Scientist: How can a binder satisfy an exposed strand edge, with its backbone hydrogen-bonding groups and acidic side chains, alongside a helix that mixes nonpolar, polar and positively charged residues? That is the problem at this site on a CdiI immunity protein domain-containing protein from Gammaproteobacteria.

The target is: MAFYILIDKVLETESEALYRFYDTAHPDEVGELRLDKTSETIEMTKPSREVFFNRAATKIARHFREGSLPDSTCWAS

The starting design, an 83-residue minibinder, is: VSSLEERFFELLDRALERARRERPGSDLQLGESTNSHRLPGGEIEFALVLGVDGRYKLIQFIDHDGATTEDEILEAIRRAIAQ

Colleague: All the structures and outcomes here are predicted by a model, so real binding may differ. At the start, binder Y56 and L58, on strand 4, pair their backbones with target M44 and I42, while binder strand 3 faces the target's helix.

Scientist: For the first trial, would A47→N hurt how this binder sticks?

Colleague: No, it is predicted to help. On strand 3, alanine only grazes target N54 and T58, whereas the longer, polar asparagine rests against T58. Several neighbouring contacts shift too, so that may be only part of the reason. This becomes the template, the best design so far, on which the next trial builds.

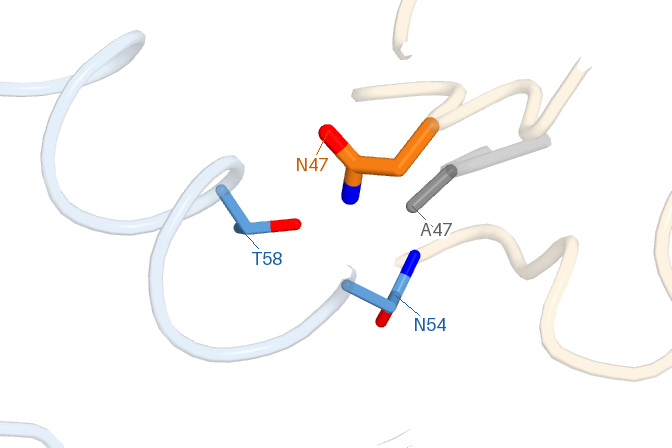
A47→N near target N54 and T58, with the old side chain gray, the new one orange and target residues blue. Only one of the repeated predictions is pictured each time, with dashes for its possible hydrogen bonds; only those that persist from model to model count as bonds in the text.

Scientist: True or false: N47→Q + L58→E would boost affinity.

Colleague: False; predicted affinity falls sharply. In the template, N47 meets target T58 and L58 lies against target F53, N54 and A57, but the variant cannot be placed reliably. Burying a charge in that largely nonpolar patch could be costly, though this pair doesn't isolate either mutation.

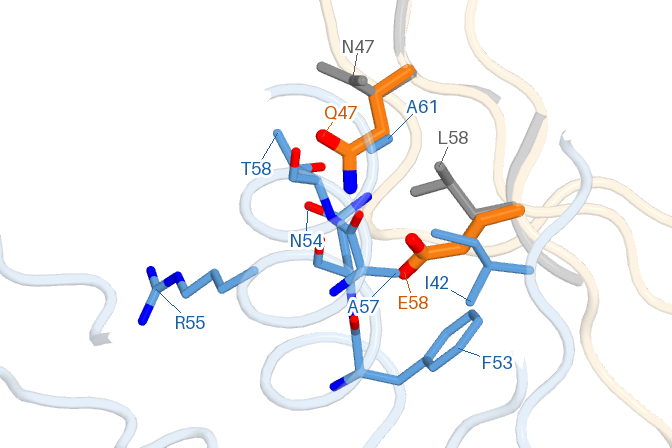
N47→Q + L58→E laid onto the template's pose, near target I42, F53, A57 and T58.

Scientist: Before I put E45→N on the order sheet, does it hurt binding?

Colleague: Yes, predicted binding suffers badly. E45, on strand 3, forms salt bridges with target R62 and R65, and with asparagine no dependable complex emerges. A shorter, neutral side chain presumably cannot hold those arginines.

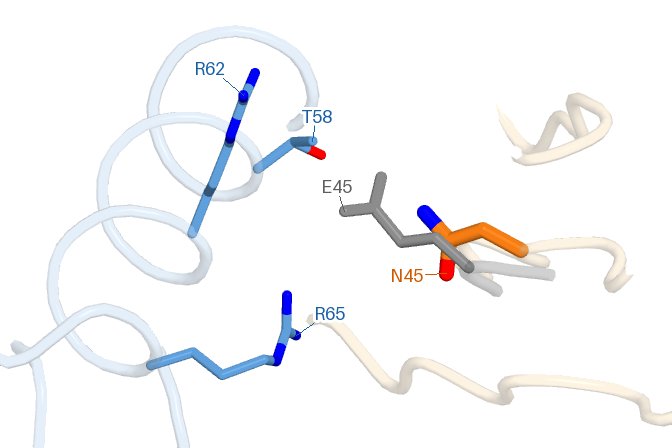
E45→N with target T58, R62 and R65.

Scientist: Does N47→L make the binder less effective?

Colleague: Yes, far less, by prediction. Asparagine sits against target T58, while leucine leaves the binder's placement uncertain. The two are similar in size, so losing the polar amide may be what matters.

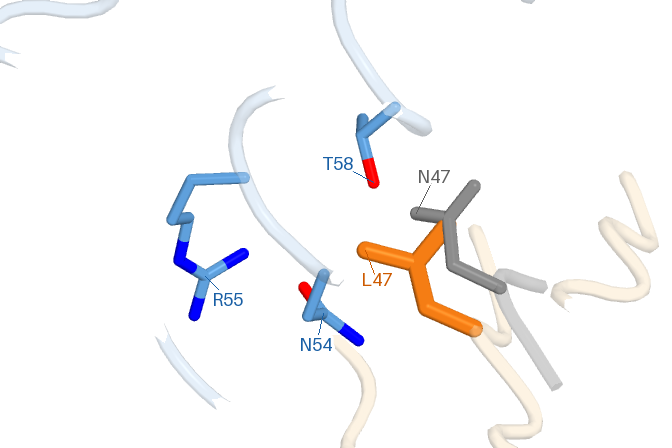
N47→L with target N54, R55 and T58.

Scientist: Evaluate the effect of V49→F on affinity.

Colleague: Predicted affinity increases, making this the template. On strand 3, valine touches target E50 and N54; phenylalanine touches F53 and N54. Binder S33 regains a hydrogen bond to target N54, although binder E32 and S33 lose theirs to E50. Contact between the two aromatic rings plausibly helps offset that loss.

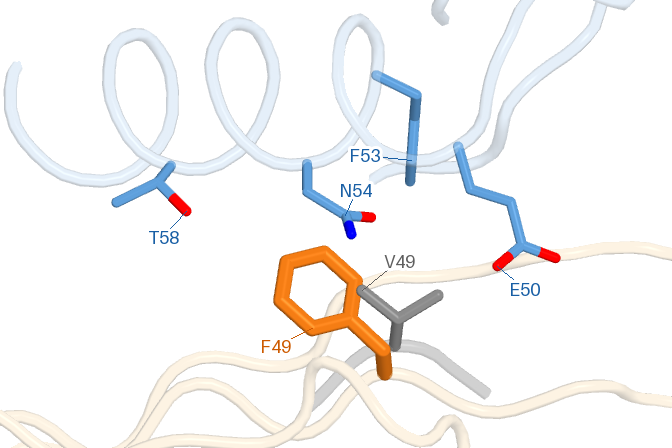
V49→F with target E50, F53 and N54.

Scientist: Would N47→Q alone hurt how the binder sticks?

Colleague: Yes, on this template it's predicted to hurt greatly. Asparagine now only brushes target T58, yet glutamine, one carbon longer, gives no trustworthy bound arrangement. So faint a contact doesn't explain the drop.

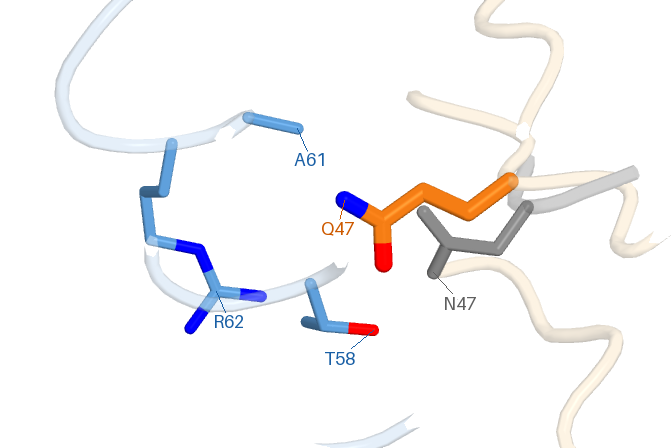
N47→Q with target T58, A61 and R62.

Scientist: True or false: Q83→S would raise affinity.

Colleague: True, computed affinity goes up, and serine joins the template. At the binder's C-terminus, glutamine touches target D36 and hydrogen-bonds to S39. Serine keeps only the D36 contact, so the contacts leave the gain unexplained.

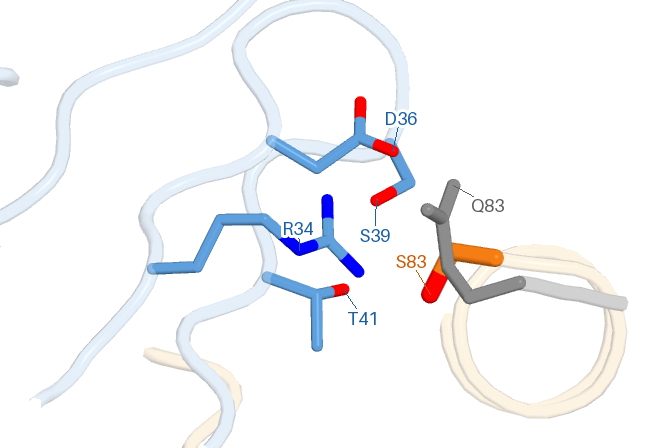
Q83→S with target R34, D36, S39 and T41.

Scientist: Before I order Y56→T + S83→N, does it hurt binding?

Colleague: Yes, binding is expected to suffer, so the template stays. Threonine keeps the backbone pairing with target M44 and contact with M44 and F53, but loses tyrosine's contact with E50 and hydrogen bond to N54. Binder residue 83 trades target D36 for S39 and a backbone hydrogen bond to R34. Either mutation could be responsible.

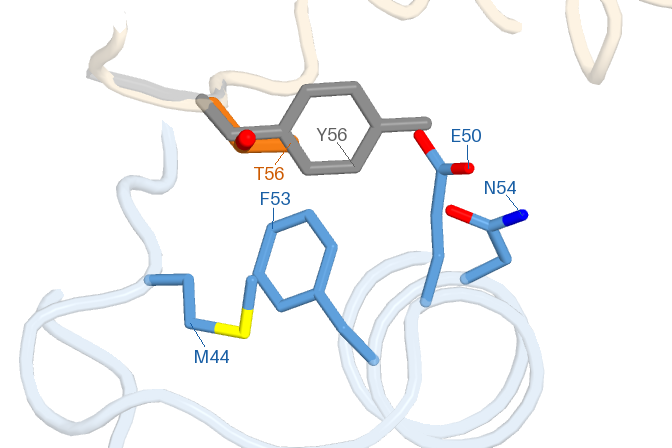
Y56→T with target M44, E50, F53 and N54.

Scientist: Does L48→V + A76→R render the binder less effective?

Colleague: No, it is modelled as more effective, and both enter the template. Position 48, on strand 3, has no lasting target contact either way. On helix 2, arginine reaches the backbone of target E40 with a hydrogen bond that alanine lacks, and binder I59 gains contact with target T41. That wider hold on the strand may help, but neither mutation can take sole credit.

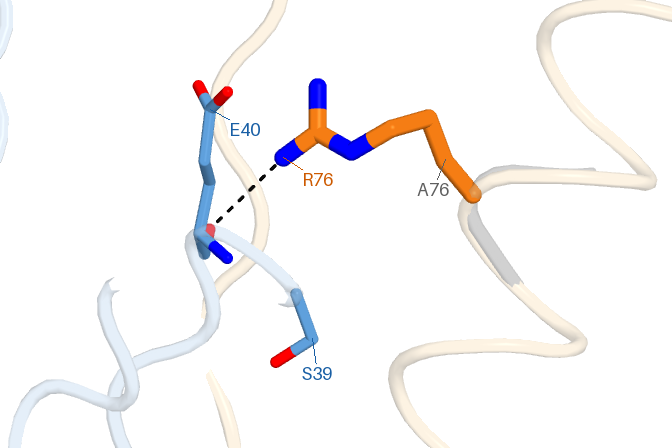
A76→R with target S39 and E40.

Scientist: Evaluate what L58→M does to affinity.

Colleague: No discernible effect is predicted, so leucine stays. Both pair with the backbone of target I42. Leucine's side chain meets I42 and A57, while methionine's spreads over target F53, A57, T58 and A61. Either nonpolar chain seems adequate here.

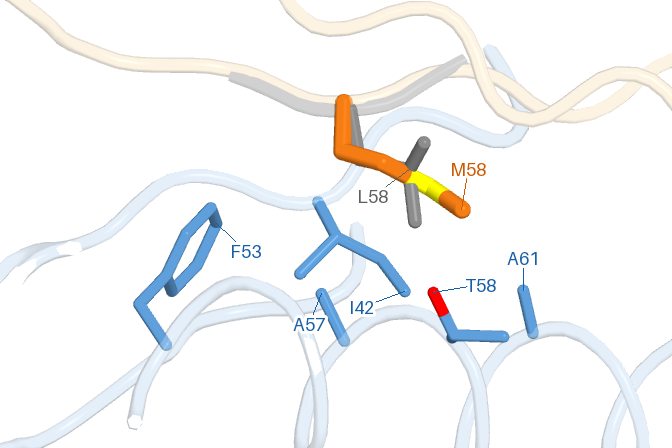
L58→M with target I42, F53, A57, T58 and A61.

Scientist: Would K57→I + R79→E weaken the binder's hold?

Colleague: No, the prediction shows no real effect, and neither is kept. On strand 4, isoleucine still touches target E43 but loses lysine's salt bridge to it and contact with T41. On helix 2, glutamate only skims target S39, where arginine rests, and binder I59 also leaves T41. Those contacts appear dispensable, unless the mutations offset each other.

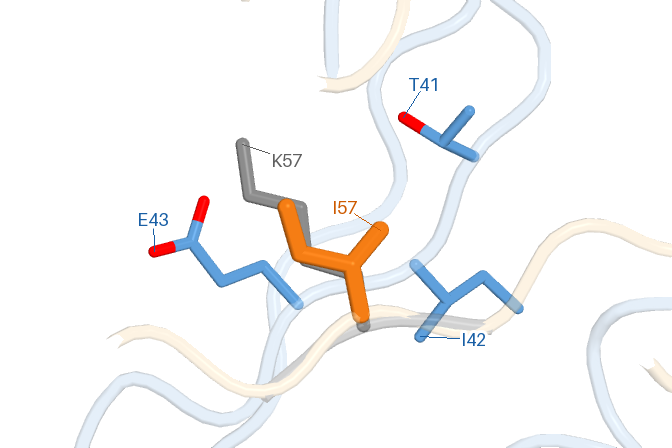
K57→I with target T41, I42 and E43.

Scientist: True or false: Y56→L would boost affinity.

Colleague: False; predicted affinity stays level, and tyrosine remains. Leucine preserves the backbone pairing and the contacts with target M44, E50 and F53. It loses the hydrogen bond to N54, which suggests that bond adds little.

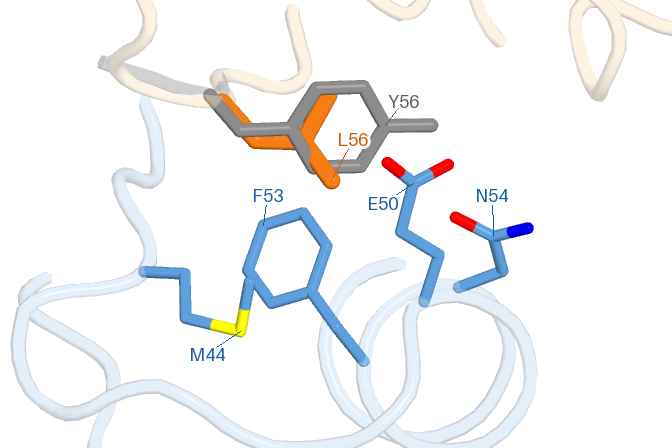
Y56→L with target M44, E50, F53 and N54.

Scientist: Before S2→P goes on the order sheet, does it hurt binding?

Colleague: No, it's predicted to be essentially neutral, and isn't carried forward. Proline restricts the backbone, but neither residue steadily contacts the target from this N-terminal loop.

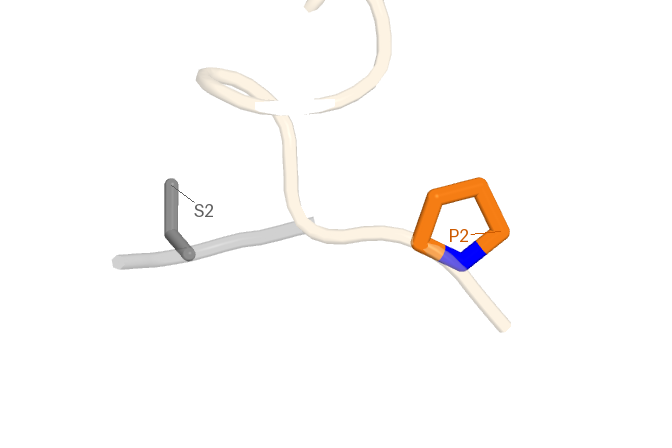
S2→P, with the old binder laid onto the new pose and no target residue near enough to draw.

Scientist: Does F49→L + I59→Y make the binder less effective?

Colleague: Yes, much less in the model, so both are dropped. Leucine keeps target F53 but exchanges N54 for E50. On strand 4, isoleucine sits against target T41, whereas the bulkier tyrosine hardly reaches E40 or T41. Binder R55 also loses packing against target E43, while binder S33 gains some against N54. A poorer fit at either mutated position could be the cause.

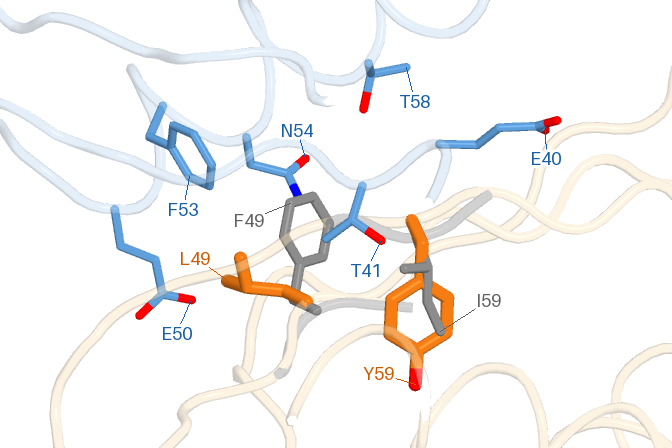
F49→L + I59→Y with target E40, T41, E50, F53 and N54.

Scientist: Assess the effect of Y56→R on affinity.

Colleague: Computed affinity is about the same, leaving the template unchanged. Arginine gives up tyrosine's contacts with target E50, F53 and N54, but still pairs with and leans on M44. That may be most of what this position needs.

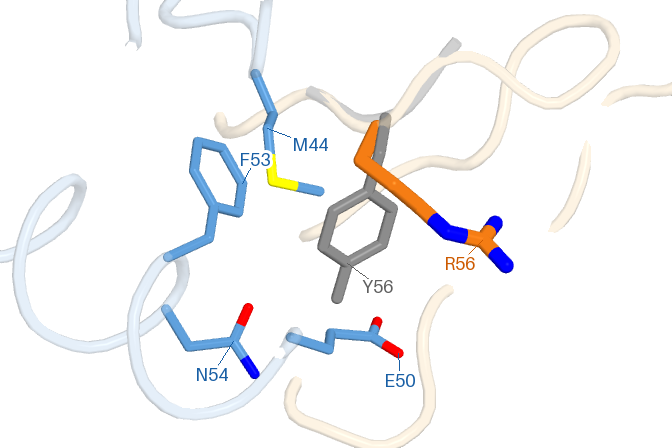
Y56→R with target M44, E50, F53 and N54.

Scientist: Would Y56→Q hurt how it sticks?

Colleague: No real effect is expected, and tyrosine stays. Glutamine likewise keeps only the interactions with target M44, and binder R55 loses its salt bridge to target E43. Strand pairing uses backbone atoms, which may explain the tolerance.

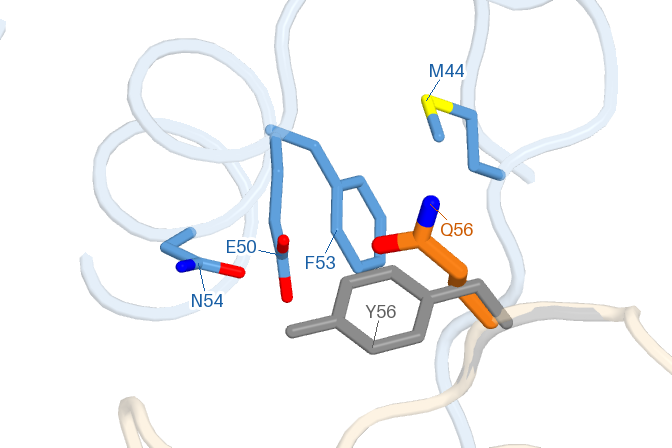
Y56→Q with target M44, E50, F53 and N54.

Scientist: True or false: H37→E would increase affinity.

Colleague: False; modelled affinity holds level, so histidine remains. On strand 2, it just grazes target R62, while glutamate forms a salt bridge there. Binder E45 already engages that arginine, so another acid may be redundant.

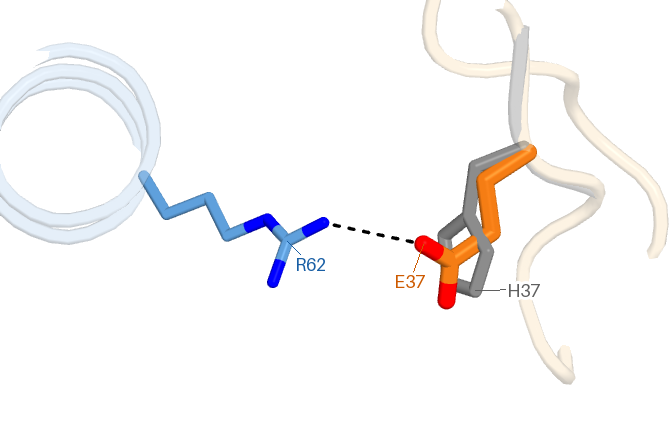
H37→E with target R62.

Scientist: Before I order R55→L, tell me: does binding suffer?

Colleague: No, the prediction is essentially neutral, and the template stands. On strand 4, leucine keeps contact with target E43 but removes both arginine's salt bridge to it and a positive charge near target R34. Lost attraction and relieved repulsion may cancel.

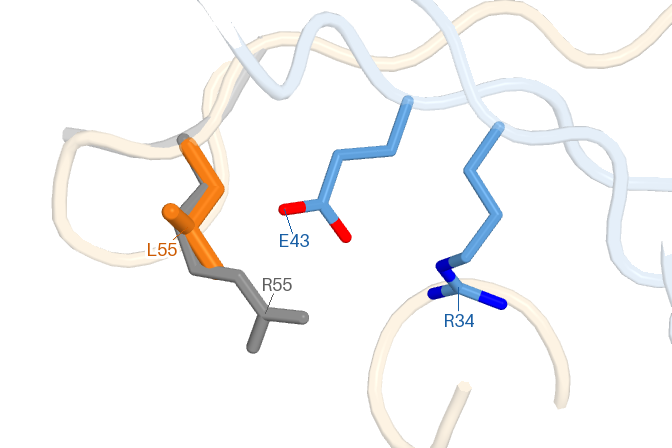
R55→L with target R34 and E43.

Scientist: Evaluate the effect of N47→Q on the present template.

Colleague: No discernible change in affinity is predicted, so asparagine stays. Glutamine settles against target T58, which asparagine only brushes. The same mutation fares far worse before Q83→S and L48→V + A76→R, so perhaps support elsewhere makes this position more forgiving.

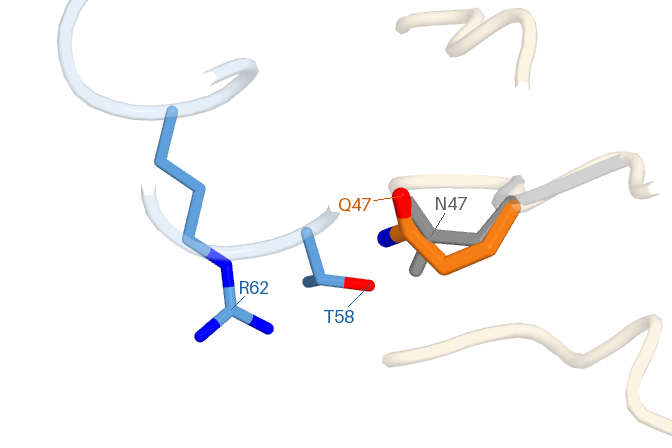
N47→Q with target T58 and R62.

Scientist: Which design ranks best overall?

Colleague: The one carrying A47→N + L48→V + V49→F + A76→R + Q83→S. It ranks far above the start, with a confidently predicted interface.

Its sequence is: VSSLEERFFELLDRALERARRERPGSDLQLGESTNSHRLPGGEIEFNVFLGVDGRYKLIQFIDHDGATTEDEILERIRRAIAS

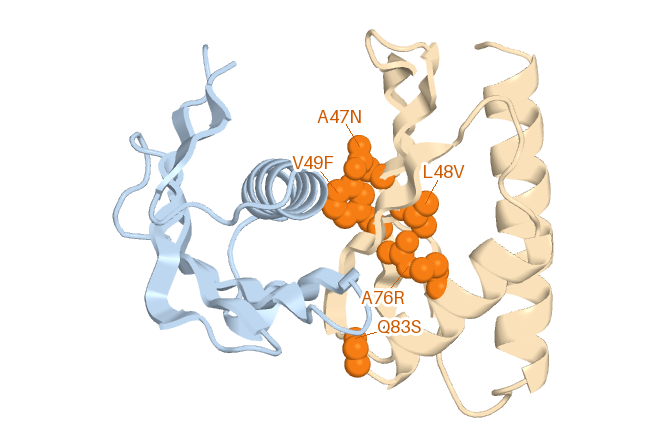
The whole final complex, with the target pale blue, the binder pale orange and side chains that differ from the start as orange spheres.

Scientist: So what does this target want from a binder?

Colleague: The predictions favor a strand that pairs with target M44 and I42 through binder positions 56 and 58. Position 56 accepts tyrosine, leucine, arginine or glutamine, while nonpolar leucine or methionine suits 58. Facing the helix, they favor an acid at binder 45 for target R62 and R65, asparagine at 47 beside target T58, and phenylalanine at 49 against target F53. Around the edge, they favor serine at binder 83, and arginine at 76 together with valine at 48.

They argue against neutralizing binder 45 or putting leucine at 47, where even glutamine depends on the template. They also disfavor N47→Q + L58→E, Y56→T + S83→N and F49→L + I59→Y as pairs. Extra contacts alone, whether a salt bridge from binder 37 or broader packing from 58, bring no predicted gain.